The starting design is a nanobody set against a putative ModE-family transcriptional regulator from Rhizobiaceae, possibly a single domain of that protein. None of the binders described here has been made or assayed, so every structure and every effect on binding is a prediction.

Target sequence: MTRSSKTTIRIDLDNGVRLGPGKAQLLELIAEHGSIRAAGASIGMSYRRAWLLGDEINRMFKEPSIFTRHGGKSGGGAGLTEFGQELLSRYRRMEKASRDAMRADLDWLESNADPRFETTDKTTDA

Starting design: EVQLVESGGGLVQPGGSLRLSCAASGRTSSIKVSGWFRQAPGKGRELVASIDSGGGDTYYPDSVEGRFTISRDNAKRMVYLQMNSLRAEDTAVYYCAAVHDWDDYPIDWYWGQGTQVTVSS

Structure prediction before any mutation:
Amino acid sequence: MTRSSKTTIRIDLDNGVRLGPGKAQLLELIAEHGSIRAAGASIGMSYRRAWLLGDEINRMFKEPSIFTRHGGKSGGGAGLTEFGQELLSRYRRMEKASRDAMRADLDWLESNADPRFETTDKTTDA
Amino acid sequence: EVQLVESGGGLVQPGGSLRLSCAASGRTSSIKVSGWFRQAPGKGRELVASIDSGGGDTYYPDSVEGRFTISRDNAKRMVYLQMNSLRAEDTAVYYCAAVHDWDDYPIDWYWGQGTQVTVSS
């Protein structure tokens, strides 16, 4: 129904940490589903890939964002640590703040977009 | 915008082989993972193979491991599923799927239209 543009952010820190919409999404899904396995399944991601992404997130900062309970890596219980909850909350606040601050610029982009644009296959360039 | 078109489905006897192909177009340079899902009648869609954009990280569930092989040809923007030792329970619509790099995009799969694979004696 909404026809507004979608705006996402990625924060790249000097040490190589990247925090973007997919990592934020996984945190939300882990909080919602209570397990890494169920979170992954909800978006068509194998347990292995969801676990690896979660492991990467846990290594990005001084404190882990995700805890696991008895059952471990095989898909036992999981949730967000206090740090993980704060990380997700701050990411979503940053995303909203940037969208709000850019509203006039986004309106300009939307009004000037050509509705006939079609994406070309980039693998044939060069 | 990623468009995916499957081919290679058909009817095959148990023990036989098929090779499915998936042609990708559009914004393909940012694809992080490609895969094949299948959906049998009355069942949910299940992942049967995935491969990362670099080609080295593959995944198969136990039900198909050793029988199915996913591969990619980046120059042709193709992903393949080689299916060997086919069984009746492999009968399903097979979907090619792709997702963009989750540092830049939400995790949201693009889907092809599906190709029917029927294994019957």

Residues are numbered sequentially along each chain, not by an antibody scheme. The binder's CDR3 lies across the helical surface around target G22, with W102 and I107 packing against target M45, while D103 and D104 pair with target K23 and R10. CDR2 faces target R48 and R49, and framework residues F37 and L47 rest on target G44 and S46. Each variant edits the binder and is compared with the parent, the best design up to that point.

The first variant, I51E/D52T, changes two CDR2 residues that only graze target R49. It is predicted to bind far worse, and no reliable pose emerges. Position 51 usually points into the nanobody core, where a glutamate could unsettle the loop, while D52T removes an acid beside an arginine. Either could be responsible.

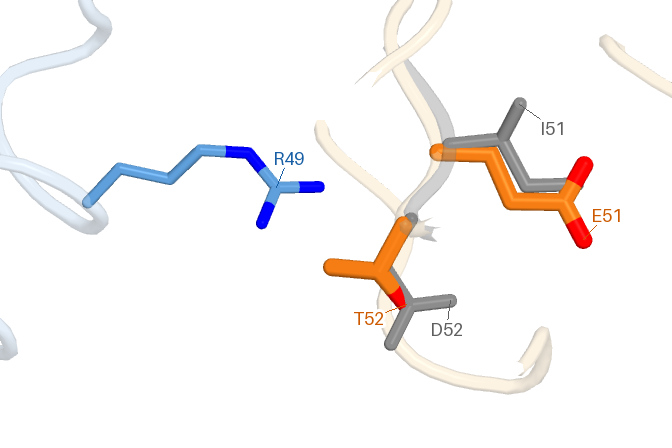
I51E and D52T near target R49, overlaid on the parent's pose, with old side chains gray, new ones orange and target residues blue. Throughout, dashed lines are the polar contacts of just the one model drawn; the text counts only contacts that most of the models share.

In S50L/I51F, the same isoleucine changes together with S50, which hydrogen-bonds to target R49. This variant underperforms badly in silico and has no dependable placement. Leucine cannot make the serine's bond, and two larger side chains may crowd the base of CDR2.

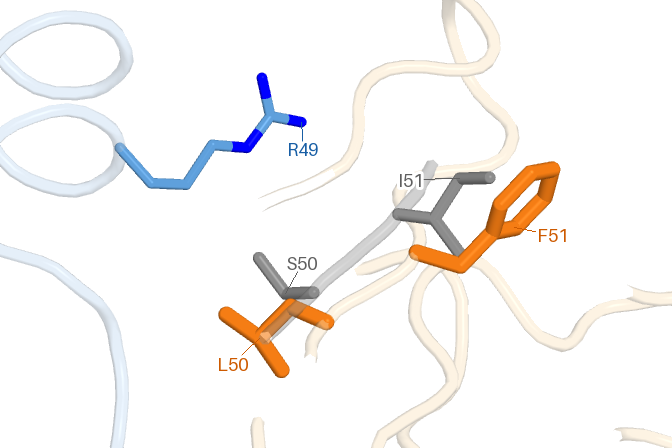
S50L and I51F beside target R49.

D52G/D103K replaces the aspartate grazing target R49 and the CDR3 aspartate that packs against target R18 and pairs with K23. The result is a much poorer predicted binder whose position is uncertain. Both edits remove negative charge from a basic site, and the lysine would plausibly be repelled there.

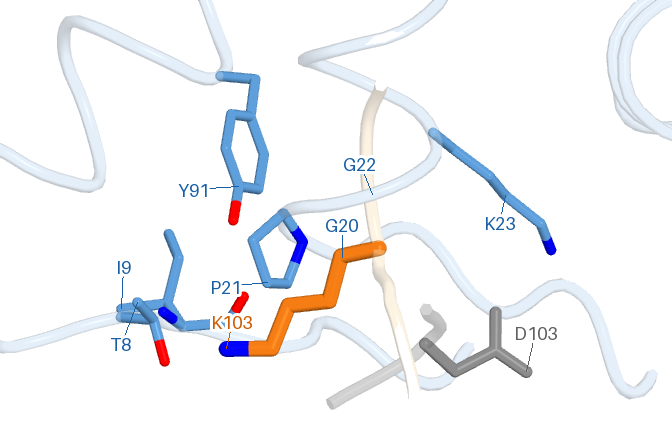
D103K overlaid on the parent's pose, near target P21, G22 and K23.

R27K/I107K alters a CDR1 arginine with no lasting target contact, along with I107, which packs against target G22, I43 and M45 and makes a backbone hydrogen bond with Q25. The pair is predicted to impair binding severely, leaving no convincing pose. I107K is the likelier cause, since it puts a charge into a largely nonpolar contact.

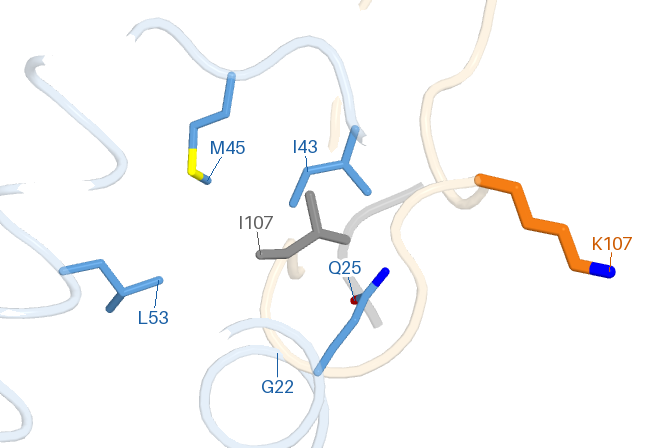
I107K overlaid on the parent's pose, among target G22, Q25, I43, M45 and L53.

D103Y/W109L removes the acid paired with target K23 and a tryptophan that lies on target G44 and bonds to the backbone of I43. Predicted binding is far worse, with no trustworthy arrangement of the complex. Tyrosine cannot form the salt bridge and leucine lacks the indole's hydrogen-bond donor, so both losses may count.

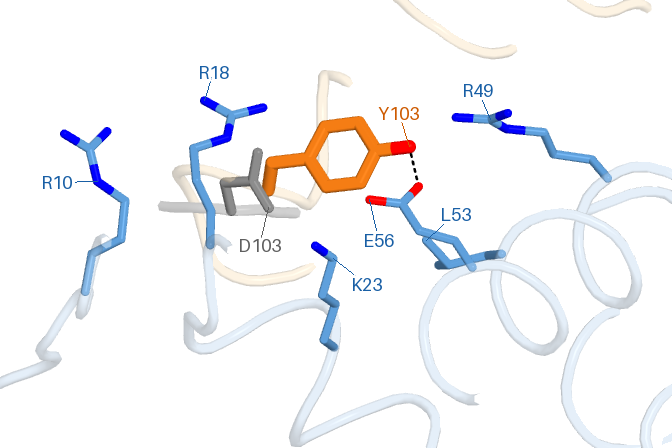
D103Y with target R10, R18, K23 and neighboring residues.

I51V/I107R trims the isoleucine near target R49 and replaces the one packed against target I43 and M45. It underperforms the parent by a wide margin in silico and finds no settled pose. As the valine edit is mild, a bulky, charged arginine on the nonpolar patch is the more natural suspect.

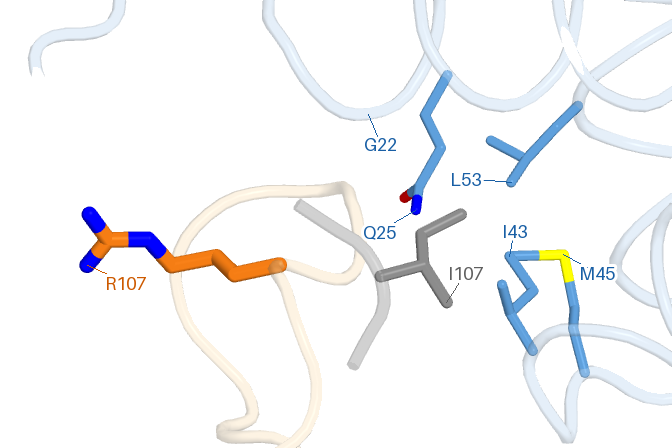
I107R among target G22, Q25, I43, M45 and L53.

W102L/W109M replaces both CDR3 tryptophans. W102 covers target G22, M45 and L53 and bonds backbone to backbone with G22, while W109 meets target I43 and G44. This is a far poorer predicted binder, and its pose is unresolved. Both replacements are hydrophobic, which suggests that the size or flat shape of at least one ring matters.

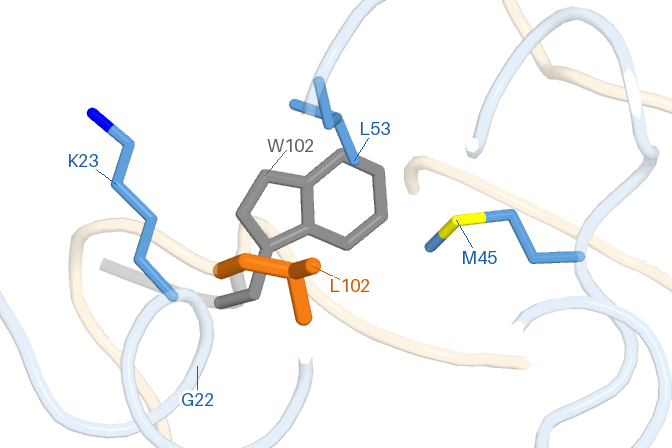
W102L beside target G22, K23, M45 and L53.

G26N/I107L changes a CDR1 glycine that brushes target D121 and K122, and swaps the isoleucine against target I43 and M45 for its isomer. The variant is predicted to bind much worse and cannot be placed with confidence. Leucine's different branching may fit poorly, or CDR1 may depend on a backbone conformation that favors glycine.

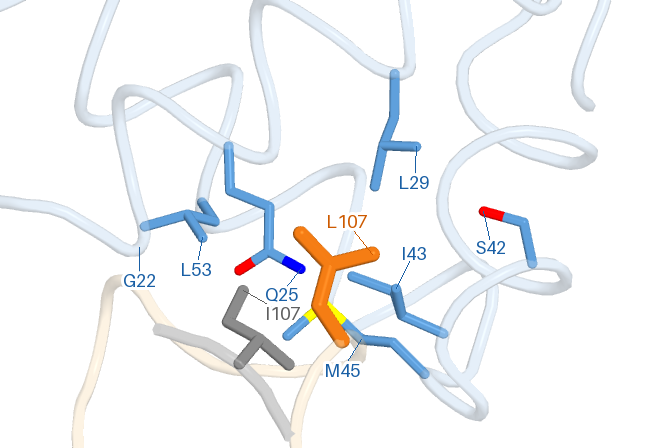
I107L overlaid on the parent's pose, near target G22, Q25, I43 and M45.

D57E/Y59D edits CDR2, where D57 forms salt bridges with target R48 and R49 and a backbone bond to R49, and Y59 rests on target S46. The variant outperforms the parent in silico and takes its place. E57 keeps the bridge to R48 and the backbone bond. D59 hydrogen-bonds to target S46 and pairs with both arginines. Binder W102 loses its packing on target G22, and Y105 its backbone bond to that residue. An acid well placed among the serine and arginines probably outweighs those losses, although neither edit is tried alone.

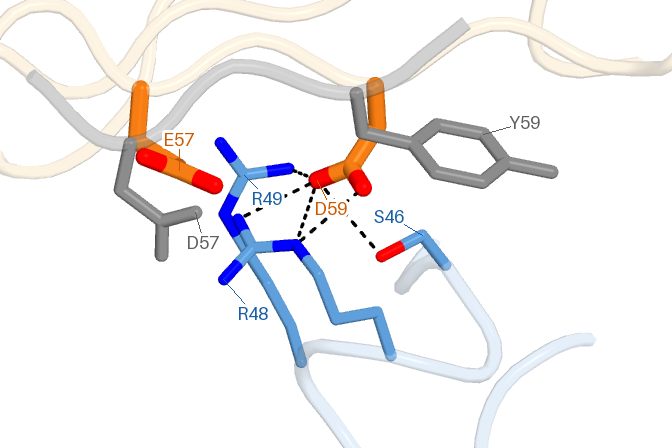
Y59D and D57E facing target S46, R48 and R49.

On this parent, T28L/I107L replaces a threonine that grazes target D121 and the isoleucine packed against target G22, Q25, I43 and M45. The edits are predicted to impair binding greatly. Yet L107 keeps those contacts and adds target L26, L28 reaches target T123, and binder Y105 regains its bond to target G22. Binder D103 now sits near the like-charged target E56, but the contacts otherwise explain little. Both variants containing I107L fare badly, which casts suspicion on it without isolating it.

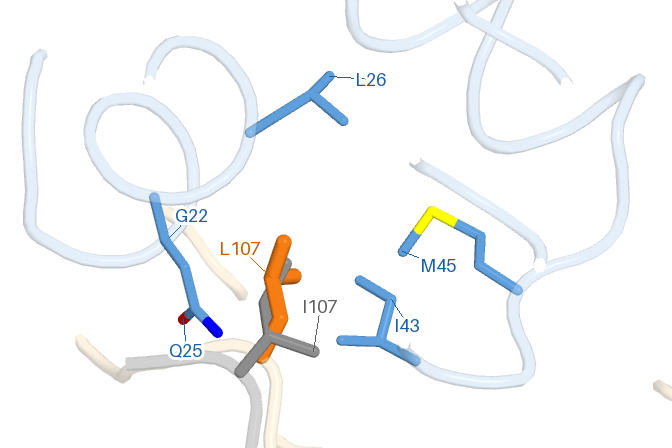
I107L among target G22, Q25, L26, I43 and M45.

E57R/P106R reverses the charge paired with target R48 and replaces a proline lying against target T8 and P21. The variant is predicted to bind about as well as the parent, which is retained. R57 keeps the backbone bond to target R49 and packs against R48 and L52, while R106 rests on target Q25. Each approaches a like charge, target R48 and R92 respectively. Binder W102 and Y105 recover their lost contacts with target G22, and I107 stops packing on Q25. Gains may offset losses, and an acid at 57 appears dispensable.

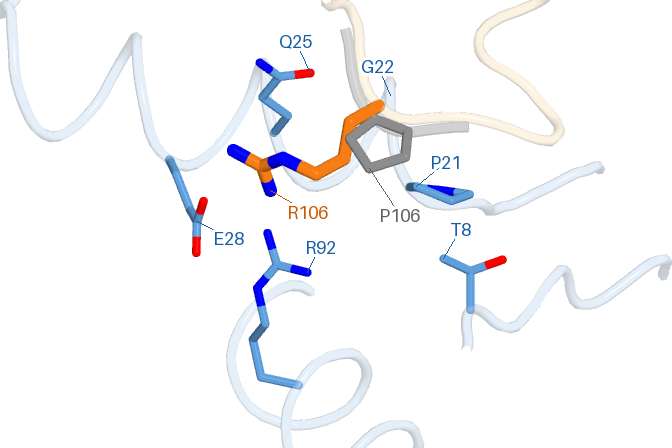
P106R with target T8, P21, Q25, E28 and R92.

D59Y/H100K restores tyrosine in place of the aspartate engaging target S46, R48 and R49, and changes a CDR3 histidine with no stable target contact. It is a much poorer predicted binder, with no credible pose. Losing the salt bridges probably hurts, but the starting design holds a pose with Y59, so H100K may contribute by adding positive charge or disturbing CDR3.

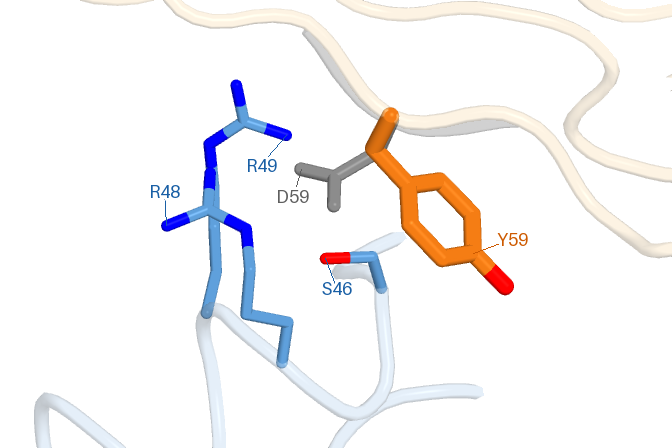
D59Y overlaid on the parent's pose, beside target S46, R48 and R49.

D103N/Y105N neutralizes the aspartate that, in this parent, pairs with target R18 and K23, and shrinks a tyrosine that skims target P21 and G22. The variant underperforms in silico. N103 still packs against R18 and hydrogen-bonds to K23, and N105 makes a backbone bond with G22. The lost salt bridges are the likely cost, consistent with the other replacements of D103.

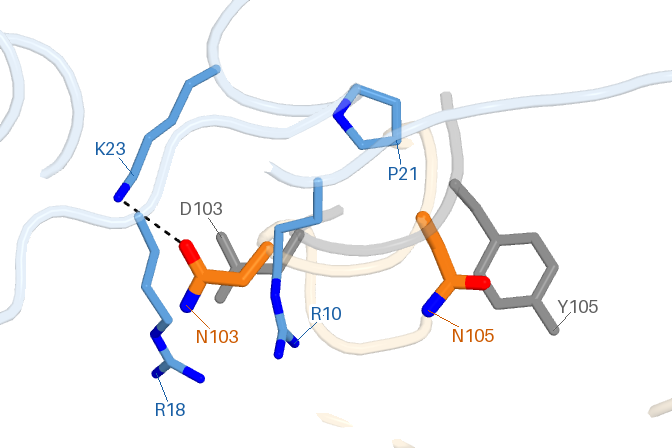
D103N and Y105N near target R10, R18, P21 and K23.

E57S/Y105K replaces the glutamate that pairs with target R48 and bonds through its backbone to R49, along with the tyrosine skimming target P21 and G22. The edits are predicted to improve binding, and the variant becomes the parent. S57 hydrogen-bonds to R48, while K105 makes as little contact as the tyrosine did. These contacts do not account for the gain, though they again suggest that D59 supplies enough charge for the arginines.

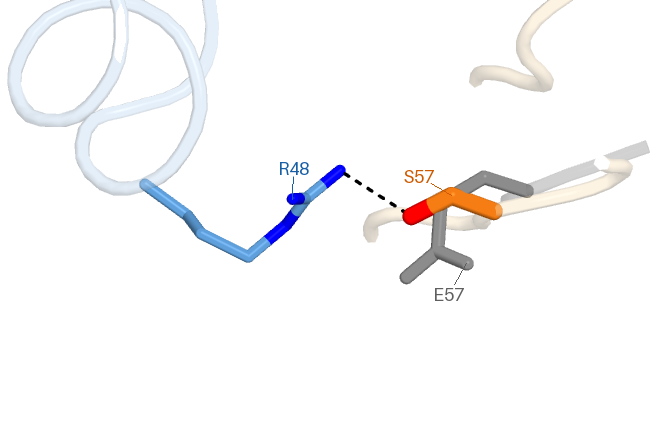
E57S beside target R48.

S50R/D59P removes the serine bonded to target R49 and the aspartate engaging target S46, R48 and R49. The variant is predicted to bind far worse, and no clear pose remains. The new arginine would probably repel R49, while proline offers no charge and may distort the strand.

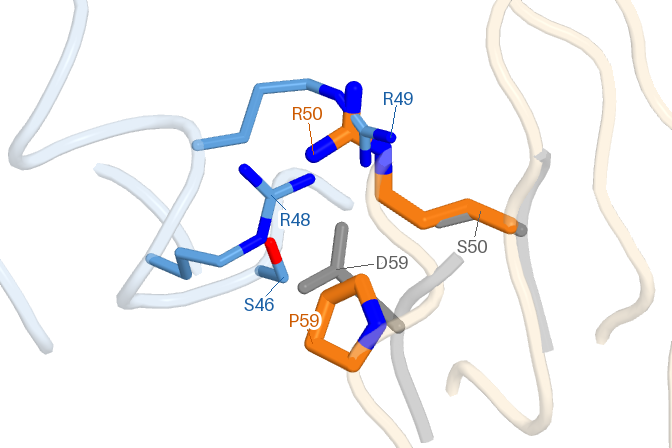
D59P and S50R overlaid on the parent's pose, near target S46, R48 and R49.

The best design overall therefore carries D57S/Y59D/Y105K relative to the start. It is a better predicted binder than the starting design, and its interface is modelled with moderate confidence.

Final design: EVQLVESGGGLVQPGGSLRLSCAASGRTSSIKVSGWFRQAPGKGRELVASIDSGGGSTDYPDSVEGRFTISRDNAKRMVYLQMNSLRAEDTAVYYCAAVHDWDDKPIDWYWGQGTQVTVSS

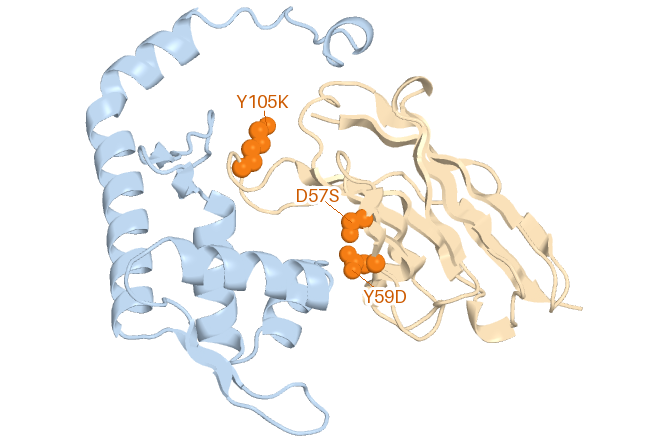
The whole final complex, with the target pale blue, the binder pale orange and side chains that differ from the start as orange spheres.

For this target, the predictions favor acids facing the basic patches, with shaped hydrophobic packing between them. Around target S46, R48 and R49, they favor an aspartate at binder position 59, supported by S50 and D52, while a small polar residue suffices at 57. Binder D103 suits target R18 and K23, and the unedited D104 pairs with target R10. The surface around target G22, I43, G44 and M45 is best served, among these variants, by tryptophans at 102 and 109 and isoleucine at 107. Positions 57, 105 and 106 appear more tolerant, even of positive charge. Because edits always come in pairs, individual assignments remain inferences, but the predictions argue against removing the acids at 59 and 103, enlarging S50, shrinking the tryptophans, disturbing I51, or putting a charge or even leucine at 107.